# Minibinder design against the Tol-pal system-associated acyl-CoA thioesterase

The target is the Tol-pal system-associated acyl-CoA thioesterase from Alphaproteobacteria.

Target sequence: MAESLAGELVGNGHRLFQRVYYEDTDFSGVVYHARYLHFLERGRTDYLRCLGINQSELANASEGKGLAFVVYHMDIGFRGAARMDDVIEILTEPKRATGVRFVLDQTIRSGDRMLIKATVTVAIVDRQGRLTRLPEDVAARFGL

Starting binder: GVRFRIEEVKDYATGTAEFFVEAEFSDGRVQDTSARLDDYSKPFRIHIYIDDDGKLKAEIEDLN

Backbone model:
């Protein structure tokens, strides 16, 4: 079944489907653990896109100070493996916002099999890399 | 922002893996680190973060 390019909002989170290709797999035919970081990043990026938050536009804010989402911490549990031609489901859900941090829960499934369970902490930084508070209009889009 | 890039090298004879993690900062700085996985066939968790001193860390923990 074809899915939209950017996935779709579900509940207070987001769902993105991706197909595994040969280039994602190792000699034994399973997806490299490292490739899941790319899948998780796509899930986060398209979640923001579906919320109307364009990271390239945020970086080019007219205020003279670019802002960027950065990953502050990743806790990634690897519980199973995908193989060539599997279709994986990437779920991204907002968990909480605490000051300058925003916590997202992400899962990756292949059918009913849980492959990845992750918690990712992101923050907003200015051009000097210093943590700054998430803008109120951006924070409101997450419903937190 | 920071872009994390990870490479994984498996040793099929021993069932181990080495993860090479690289962080590329928006100002062009690059840091790298590595973490060893003793058994890539079992569930595990990896923590990748930038500590308070700005240093890239990668830590692996078995899940059961």
């Amino acid at each position: 079944m074809a899915e939209s390019l950017a996935g779709e909002l579900v509940g207070n989170g987001h769902r993105l489907f991706q197909r595994v290709y040969y280039e994602d797999t190792d000699f034994s035919g399973v997806v490299y653990h490292a490739r899941y970081l790319h899948f998780l990043e796509r899930g986060r990026t398209d979640y923001l896109r579906c919320l109307g938050i364009n990271q390239s536009e945020l970086a080019n804010a007219s205020e003279g100070k670019g802002l960027a989402f950065v990953v502050y911490h990743m806790d990634i549990g690897f519980r199973g493996a995908a193989r060539m031609d599997d279709v994986i489901e990437i779920l991204t859900e907002p968990k909480r916002a605490t000051g300058v941090r925003f916590v997202l829960d992400q899962t990756i499934r292949s059918g009913d099999r849980m492959l990845i369970k992750a918690t990712v902490t992101v923050a907003i930084v200015d051009r000097q890399g210093r943590l700054t508070r998430l803008p109120e209009d951006v924070a409101a889009r997450f419903g937190l | 922002g920071v872009r994390f890039r990870i490479e994984e090298v498996k040793d099929y004879a021993t069932g181990t893996a080495e993860f090479f993690v690289e962080a590329e900062f928006s100002d062009g700085r690059v840091q790298d680190t590595s973490a060893r996985l003793d058994d890539y066939s079992k569930p595990f968790r990896i923590h990748i973060y930038i500590d308070d001193d700005g240093k890239l860390k990668a830590e692996i923990e078995d899940l059961n």

Nothing here is measured in a lab: every structure and every outcome is a computed prediction.

## The binder's loops and first strand

Following L63H, the target is predicted to be bound about as well as by the starting design, which remains the parent sequence. Binder Leu63, in the C-terminal tail, rests against target Arg79, whereas histidine finds no lasting partner. Binder Arg45 and Ile46 also lose their packing against target Asp75 and Phe78, respectively. The tail contact appears dispensable.

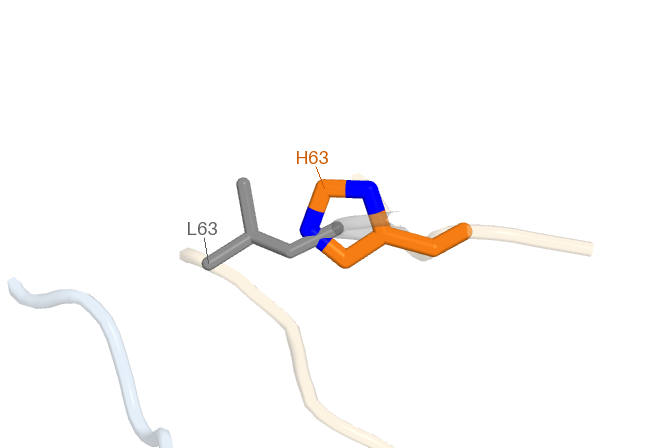
L63H, with the old binder laid onto the new pose, the old side chain gray and the new one orange; target residues, blue in these close-ups, are too distant to be drawn here. The close-ups each come from a single predicted structure, whose polar contacts are dashed; the text follows the consensus of the predictions, so the two can differ.

With Y40L, the binder's predicted hold on the target is essentially unchanged, and the substitution is not kept. Tyrosine and leucine at this loop position both only graze target His33, so the ring probably has little to contribute. Elsewhere, binder Tyr12 gains a hydrogen bond to target Asp26, while binder Ile48 loses its packing against target Met74.

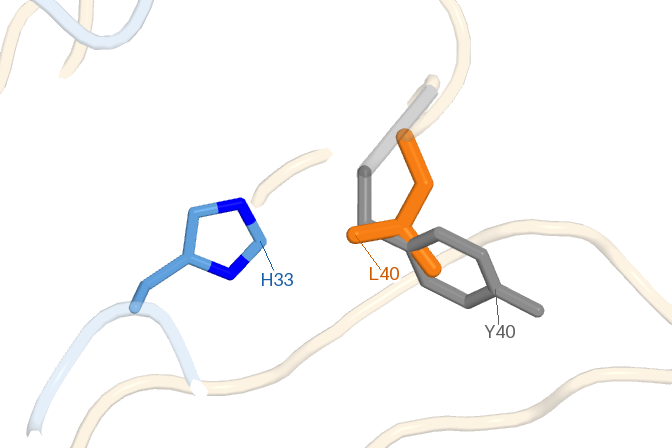
Y40L beside target His33.

In the I6V, Y12Q, Y40A variant, the modelled interaction is roughly preserved, and the parent sequence stands. Binder Ile6, on the first strand, lies against Ala34 and Leu37 of a target helix; the shorter valine reaches only Leu37. Binder Gln12 replaces the tyrosine's contact with target Phe27 by a hydrogen bond to target Asp26, and binder Lys10 gains contact with target Tyr32. Binder Ala40 still just brushes target His33. These positions seem accommodating, although small gains and losses could be cancelling.

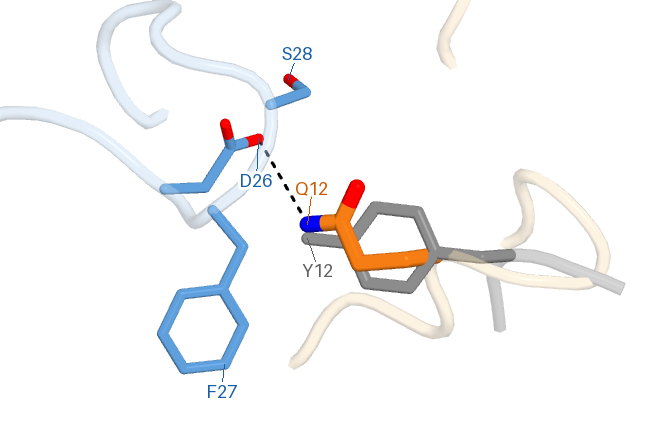
Y12Q with target Asp26, Phe27 and Ser28.

## The fourth strand and its flanking loops

Where F44D, I48A and L63H are made together, predicted affinity slips, and the trial is set aside. The variant has no reliable modelled placement on the target. In the parent sequence, binder Phe44 lies against target His33 and Phe78, and binder Ile48 against target Met74. Both belong to the fourth strand, which pairs with a target strand through backbone hydrogen bonds. Since L63H is tolerated alone, suspicion falls on the charge at 44, the truncation at 48, or both.

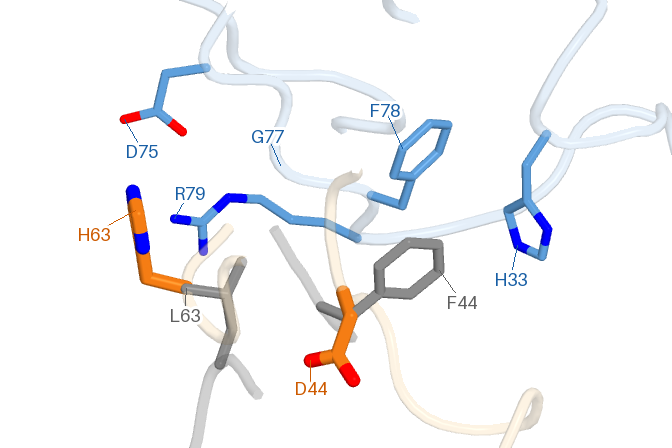
F44D and L63H, laid onto the earlier design's pose, with target His33, Asp75, Gly77, Phe78 and Arg79.

Following I48V, the binder is expected to bind about as tightly as the parent sequence, which is retained. Valine keeps both the backbone hydrogen bond and the side-chain contact with target Met74. Like isoleucine, it is nonpolar, β-branched and well suited to a strand, which may explain why one carbon can be spared.

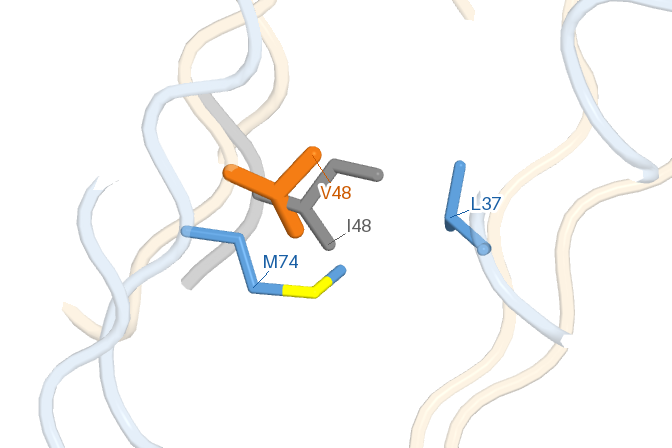
I48V with target Leu37 and Met74.

Following D52E, the target is predicted to be held about as well as before, so the substitution is not adopted. Neither acid in this binder loop makes a persistent target contact. New packing of binder Phe4 against target Tyr72, and of binder Tyr12 against target Asp26, brings no evident benefit.

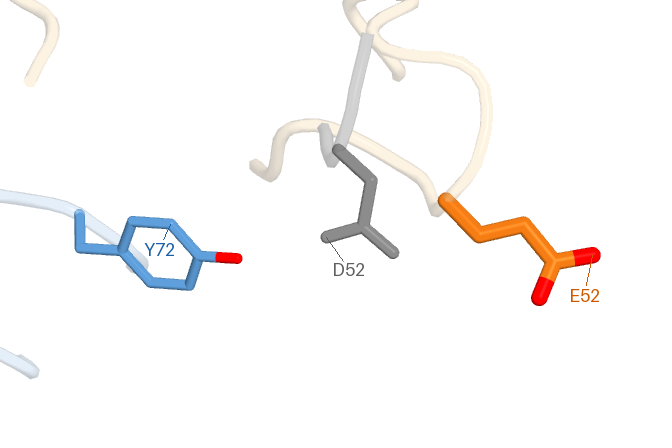
D52E near target Tyr72.

## The target helix at His33

With E8K, the predicted hold on the target loosens, and the parent sequence keeps its glutamate. Binder Glu8, on the first strand, sits against target Tyr32 and His33. It hydrogen-bonds to the His33 side chain and to the backbone of His33 and Ala34. Backbone NH groups at the start of a helix are natural partners for a carboxylate, and lysine cannot accept their hydrogen bonds. That probably explains why the variant has no dependable docked arrangement.

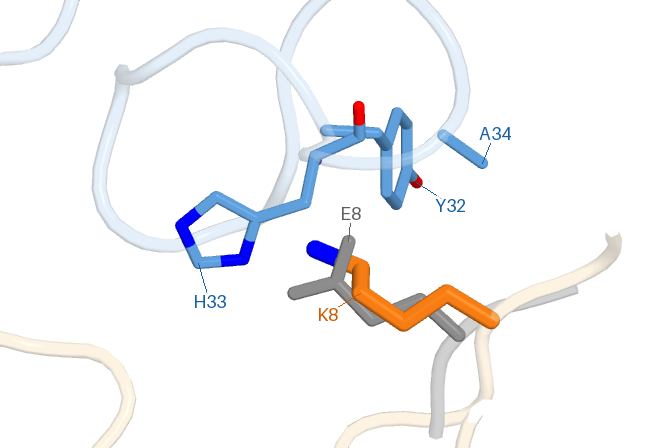
E8K with target Tyr32, His33 and Ala34.

In the I6M, F19Y, Y40F variant, the computed interaction stays at about the same strength, and none of the substitutions is carried forward. Binder Met6 covers target Ala34 and Leu37 as isoleucine does. Binder Tyr19, on the second strand, keeps the phenylalanine's contact with target His33 and adds a hydrogen bond to it, while binder Phe40 remains at that histidine's fringe. Binder Tyr12 again bonds to target Asp26. Nonpolar and aromatic character is conserved, and the extra hydrogen bonds yield no net gain.

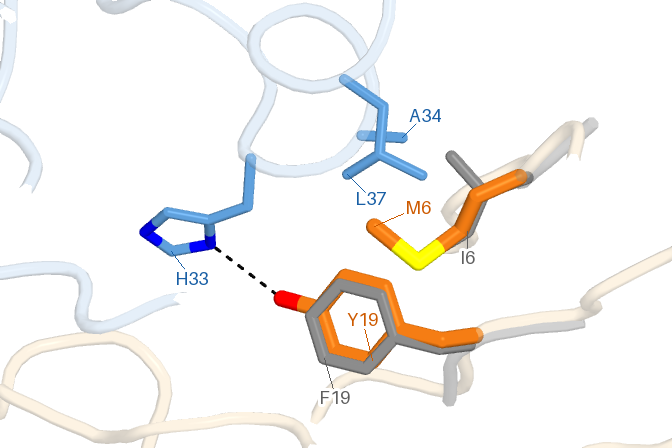
I6M and F19Y with target His33, Ala34 and Leu37.

## The target strand from Val70 to Phe78

Where V2I, R45I and Y49W are combined, predicted affinity climbs, and this variant becomes the parent sequence. Binder Arg45 lies along target Asp75 and Gly77 and forms a salt bridge with Asp75. Isoleucine gives up that bridge but extends the packing to target Ile76, while binder His47 gains a hydrogen bond to Asp75. Binder Trp49 meets target His73 as the tyrosine does, and binder Ile2 lightly touches target Val71 as well as Val70. A β-branched residue at 45 may steady the paired strand, but no single substitution can be credited.

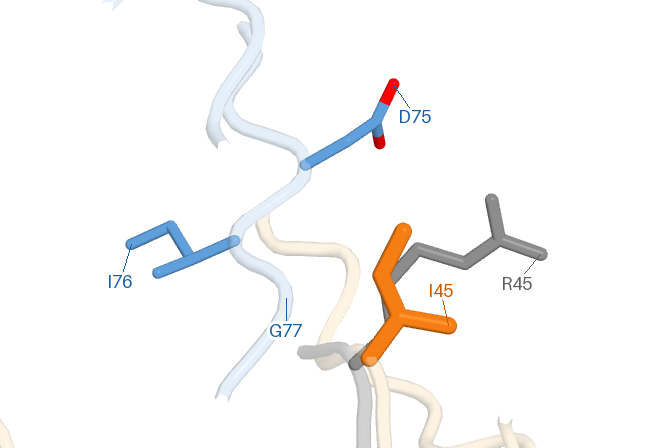
R45I with target Asp75, Ile76 and Gly77.

Following I48H, the binder is expected to bind less tightly than the new parent sequence, and the substitution is dropped. Histidine keeps the backbone bond and packing with target Met74 and even reaches target Ile76. Binder Tyr12 bonds to target Asp26, but binder Phe4 loses contact with Met74. Given that valine is tolerated here, a plausible reading is that a polar ring fits poorly in this nonpolar patch and disturbs its neighbor.

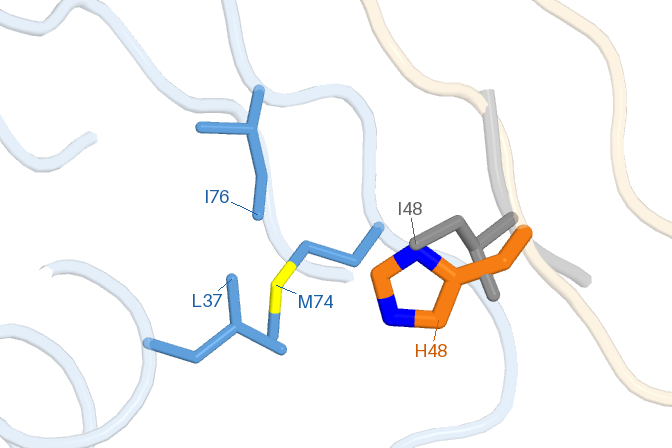
I48H with target Leu37, Met74 and Ile76.

## Target His33, Phe78 and the loops nearby

Following E7K, F19M and F44M, the target is predicted to be bound far more weakly, and the parent sequence stays. No convincing complex emerges. Binder Glu7 has no regular target contact to lose, but binder Phe19 and Phe44 both press on target His33, and Phe44 also on target Phe78. Flexible methionines may be poor replacements for these flat rings, though the charge reversal at 7 could contribute.

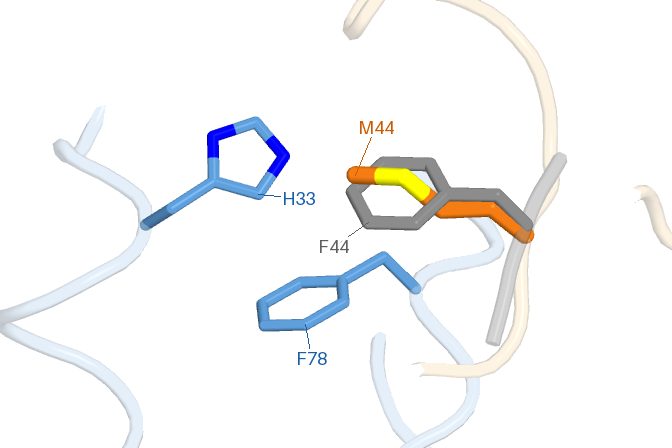
F44M with target His33 and Phe78.

With E7Q, K10T and P43L, the predicted hold loosens sharply, and all three are discarded. The variant's position on the target is uncertain, and the old contacts do not explain the loss. Binder Glu7 has no steady partner, binder Lys10 now only skims target Asp26, Val30 and His33, and binder Pro43 just grazes target Phe78 and Arg79. The proline might shape the loop leading into the fourth strand, but this trial does not isolate it.

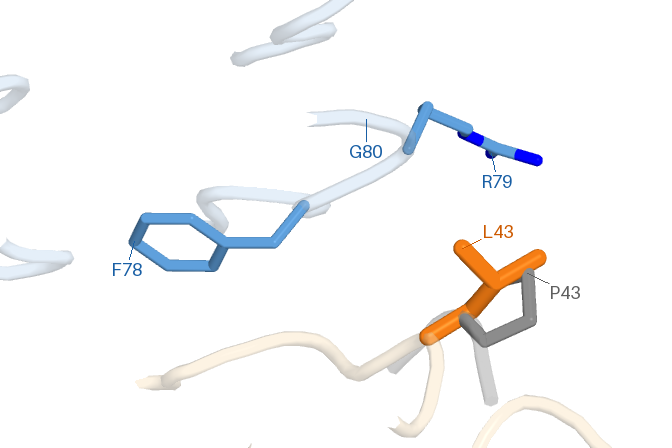
P43L with target Phe78, Arg79 and Gly80.

In the F19E variant, the modelled interaction is weakened, so phenylalanine stays. Its ring rests against target His33, which the glutamate hardly reaches. Binder Glu8 also loses its packing against target Tyr32 and its hydrogen bond to the His33 backbone, and binder Ile48 loses its packing against target Met74. The ring may therefore support neighboring contacts, or a second acid may unsettle Glu8.

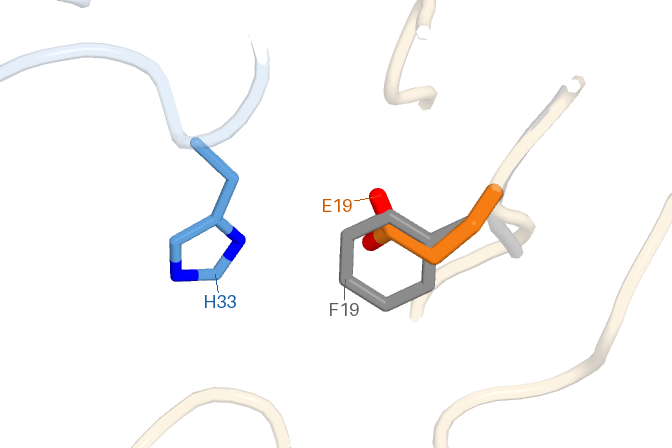
F19E beside target His33.

Where K10G, F19L and I50A are made, predicted affinity falls steeply, and the parent sequence is retained. The binder can no longer be placed with confidence. Glycine removes binder Lys10's light contacts around target Asp26, and leucine removes the ring at 19 that meets target His33. Binder Ile50 bonds to target Tyr72 through its backbone, which alanine could also do. However, glycine and alanine favor strands less than the residues they replace, so the fold may suffer too. The effects cannot be separated.

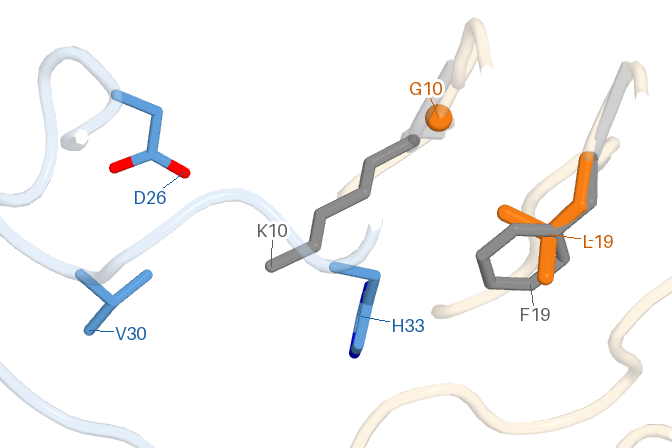
K10G and F19L, laid onto the earlier design's pose, with target Asp26, Val30 and His33.

Following F19D, the binder is expected to bind less tightly, and the substitution is not kept. The short aspartate makes no sustained target contact, leaving target His33 without the phenylalanine ring. New packing between binder Pro43 and target Arg79 does not compensate. With both acids unfavorable alone and tyrosine tolerated in combination, position 19 appears to prefer an aromatic side chain.

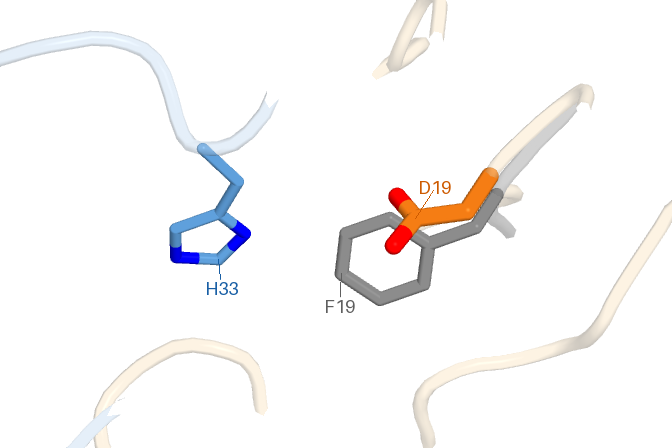
F19D beside target His33.

Following I6L, F44L and I48R, the target is predicted to be held much more weakly, and the parent sequence stands. Again there is no trustworthy bound arrangement. Leucine is a mild change where binder Ile6 meets target Ala34 and Leu37. The likelier causes are the loss of binder Phe44's ring from target His33 and Phe78, and a long, charged side chain at 48 beside target Met74. The arginine would fit the pattern suggested by I48H, but its effect is not isolated.

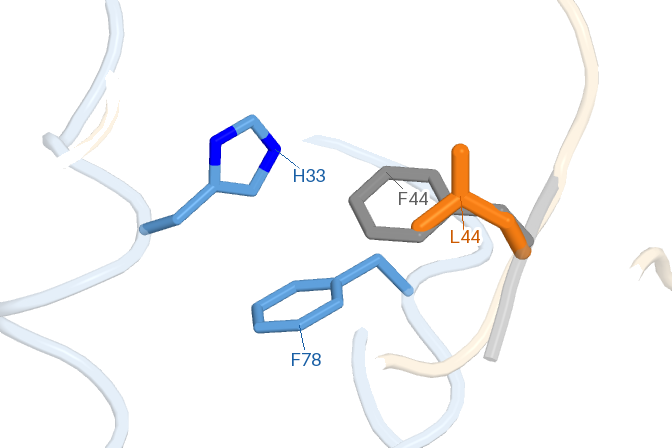
F44L, laid onto the earlier design's pose, with target His33 and Phe78.

## The rim at Val125 and the paired strands

With S26L, the binder's predicted hold on the target tightens, and the variant becomes the parent sequence. Binder Ser26 sits in a loop with no consistent target contact, while leucine reaches target Val125. Binder Ile50 also begins to pack against target Tyr72. The gain belongs to this one substitution and may come from covering more nonpolar surface at the rim.

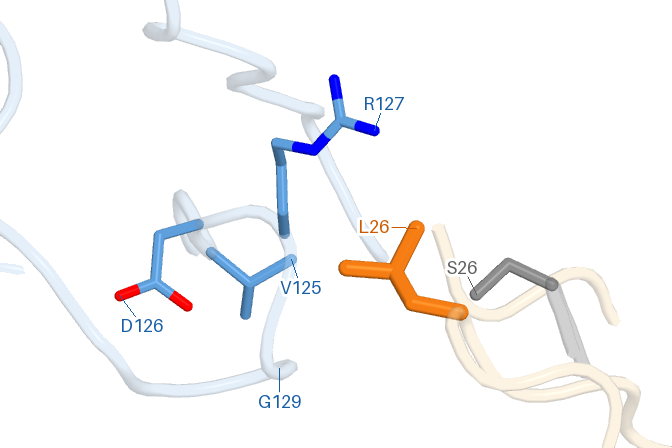
S26L with target Val125, Asp126, Arg127 and Gly129.

In the Q31T variant, the predicted interaction is about the same, and the substitution is not adopted. Neither side chain at this third-strand position engages the target steadily. Binder Leu26 loses its contact with target Val125 at no apparent cost, which cautions against attributing the previous gain to that contact alone.

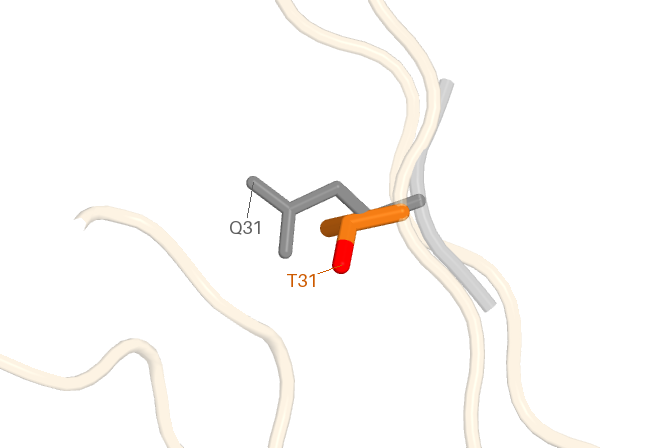
Q31T, with no target residue close enough to be drawn.

Where A17V, I46L and W49Y are made together, predicted affinity rises, and all three are carried forward. Binder Leu46 keeps the backbone hydrogen bond to target Ile76, but its side chain meets target Phe78, whereas the parent sequence's isoleucine leans on Ile76. The restored binder Tyr49 still contacts target His73. Binder Val17, like alanine, has no stable target contact, though it may firm up the second strand. Binder Tyr12 gains a hydrogen bond to target Asp26 and contact with target Ser28, while the packing of binder Leu26 against target Val125 and of binder Ile50 against target Tyr72 disappears. Which substitution drives the gain is unresolved.

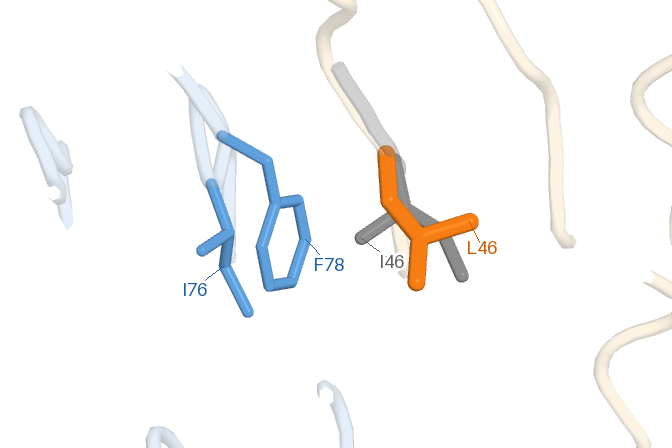
I46L with target Ile76 and Phe78.

## What the target wants from a binder

That last variant is the best design overall, with a confidently modelled interface and predicted binding far stronger than at the start. Its net substitutions are V2I, A17V, S26L, R45I and I46L.

Final binder: GIRFRIEEVKDYATGTVEFFVEAEFLDGRVQDTSARLDDYSKPFILHIYIDDDGKLKAEIEDLN

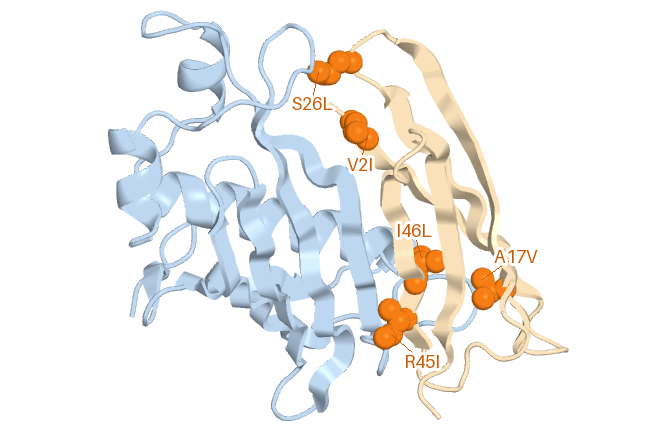
The whole final complex, with the target pale blue, the binder pale orange and the side chains that differ from the start as orange spheres.

The predictions favor a binder that pairs with the target's strand, with binder residues 44, 46, 48 and 50 making backbone hydrogen bonds to target Phe78, Ile76, Met74 and Tyr72, respectively. Along that strand they favor phenylalanine at 44, leucine or isoleucine at 46, and isoleucine or valine at 48. Binder Ile45 and His47 flank target Asp75 without needing a salt bridge, and either tyrosine or tryptophan at 49 can meet target His73. Binder Phe4 covers target Val71, Tyr72 and Met74.

At the target helix, the predictions favor glutamate at binder position 8 for hydrogen bonds to His33 and Ala34, an aromatic ring at 19 against His33, and a nonpolar side chain at 6 against Leu37. Binder Lys10 and Tyr12 engage the target loop around Asp26. Leucine at binder position 26 is favored over serine, although its contact with target Val125 does not persist. Binder positions 31, 40, 52 and 63 tolerate the changes tried.

The clearest things to avoid are lysine at binder position 8, acids at 19 and histidine at 48, each of which lowers predicted affinity alone. Every variant that replaces binder Phe44, Glu7, Lys10, Pro43 or Ile50 also fares worse, but always alongside other substitutions, so the predictions favor keeping those residues until they are tested singly.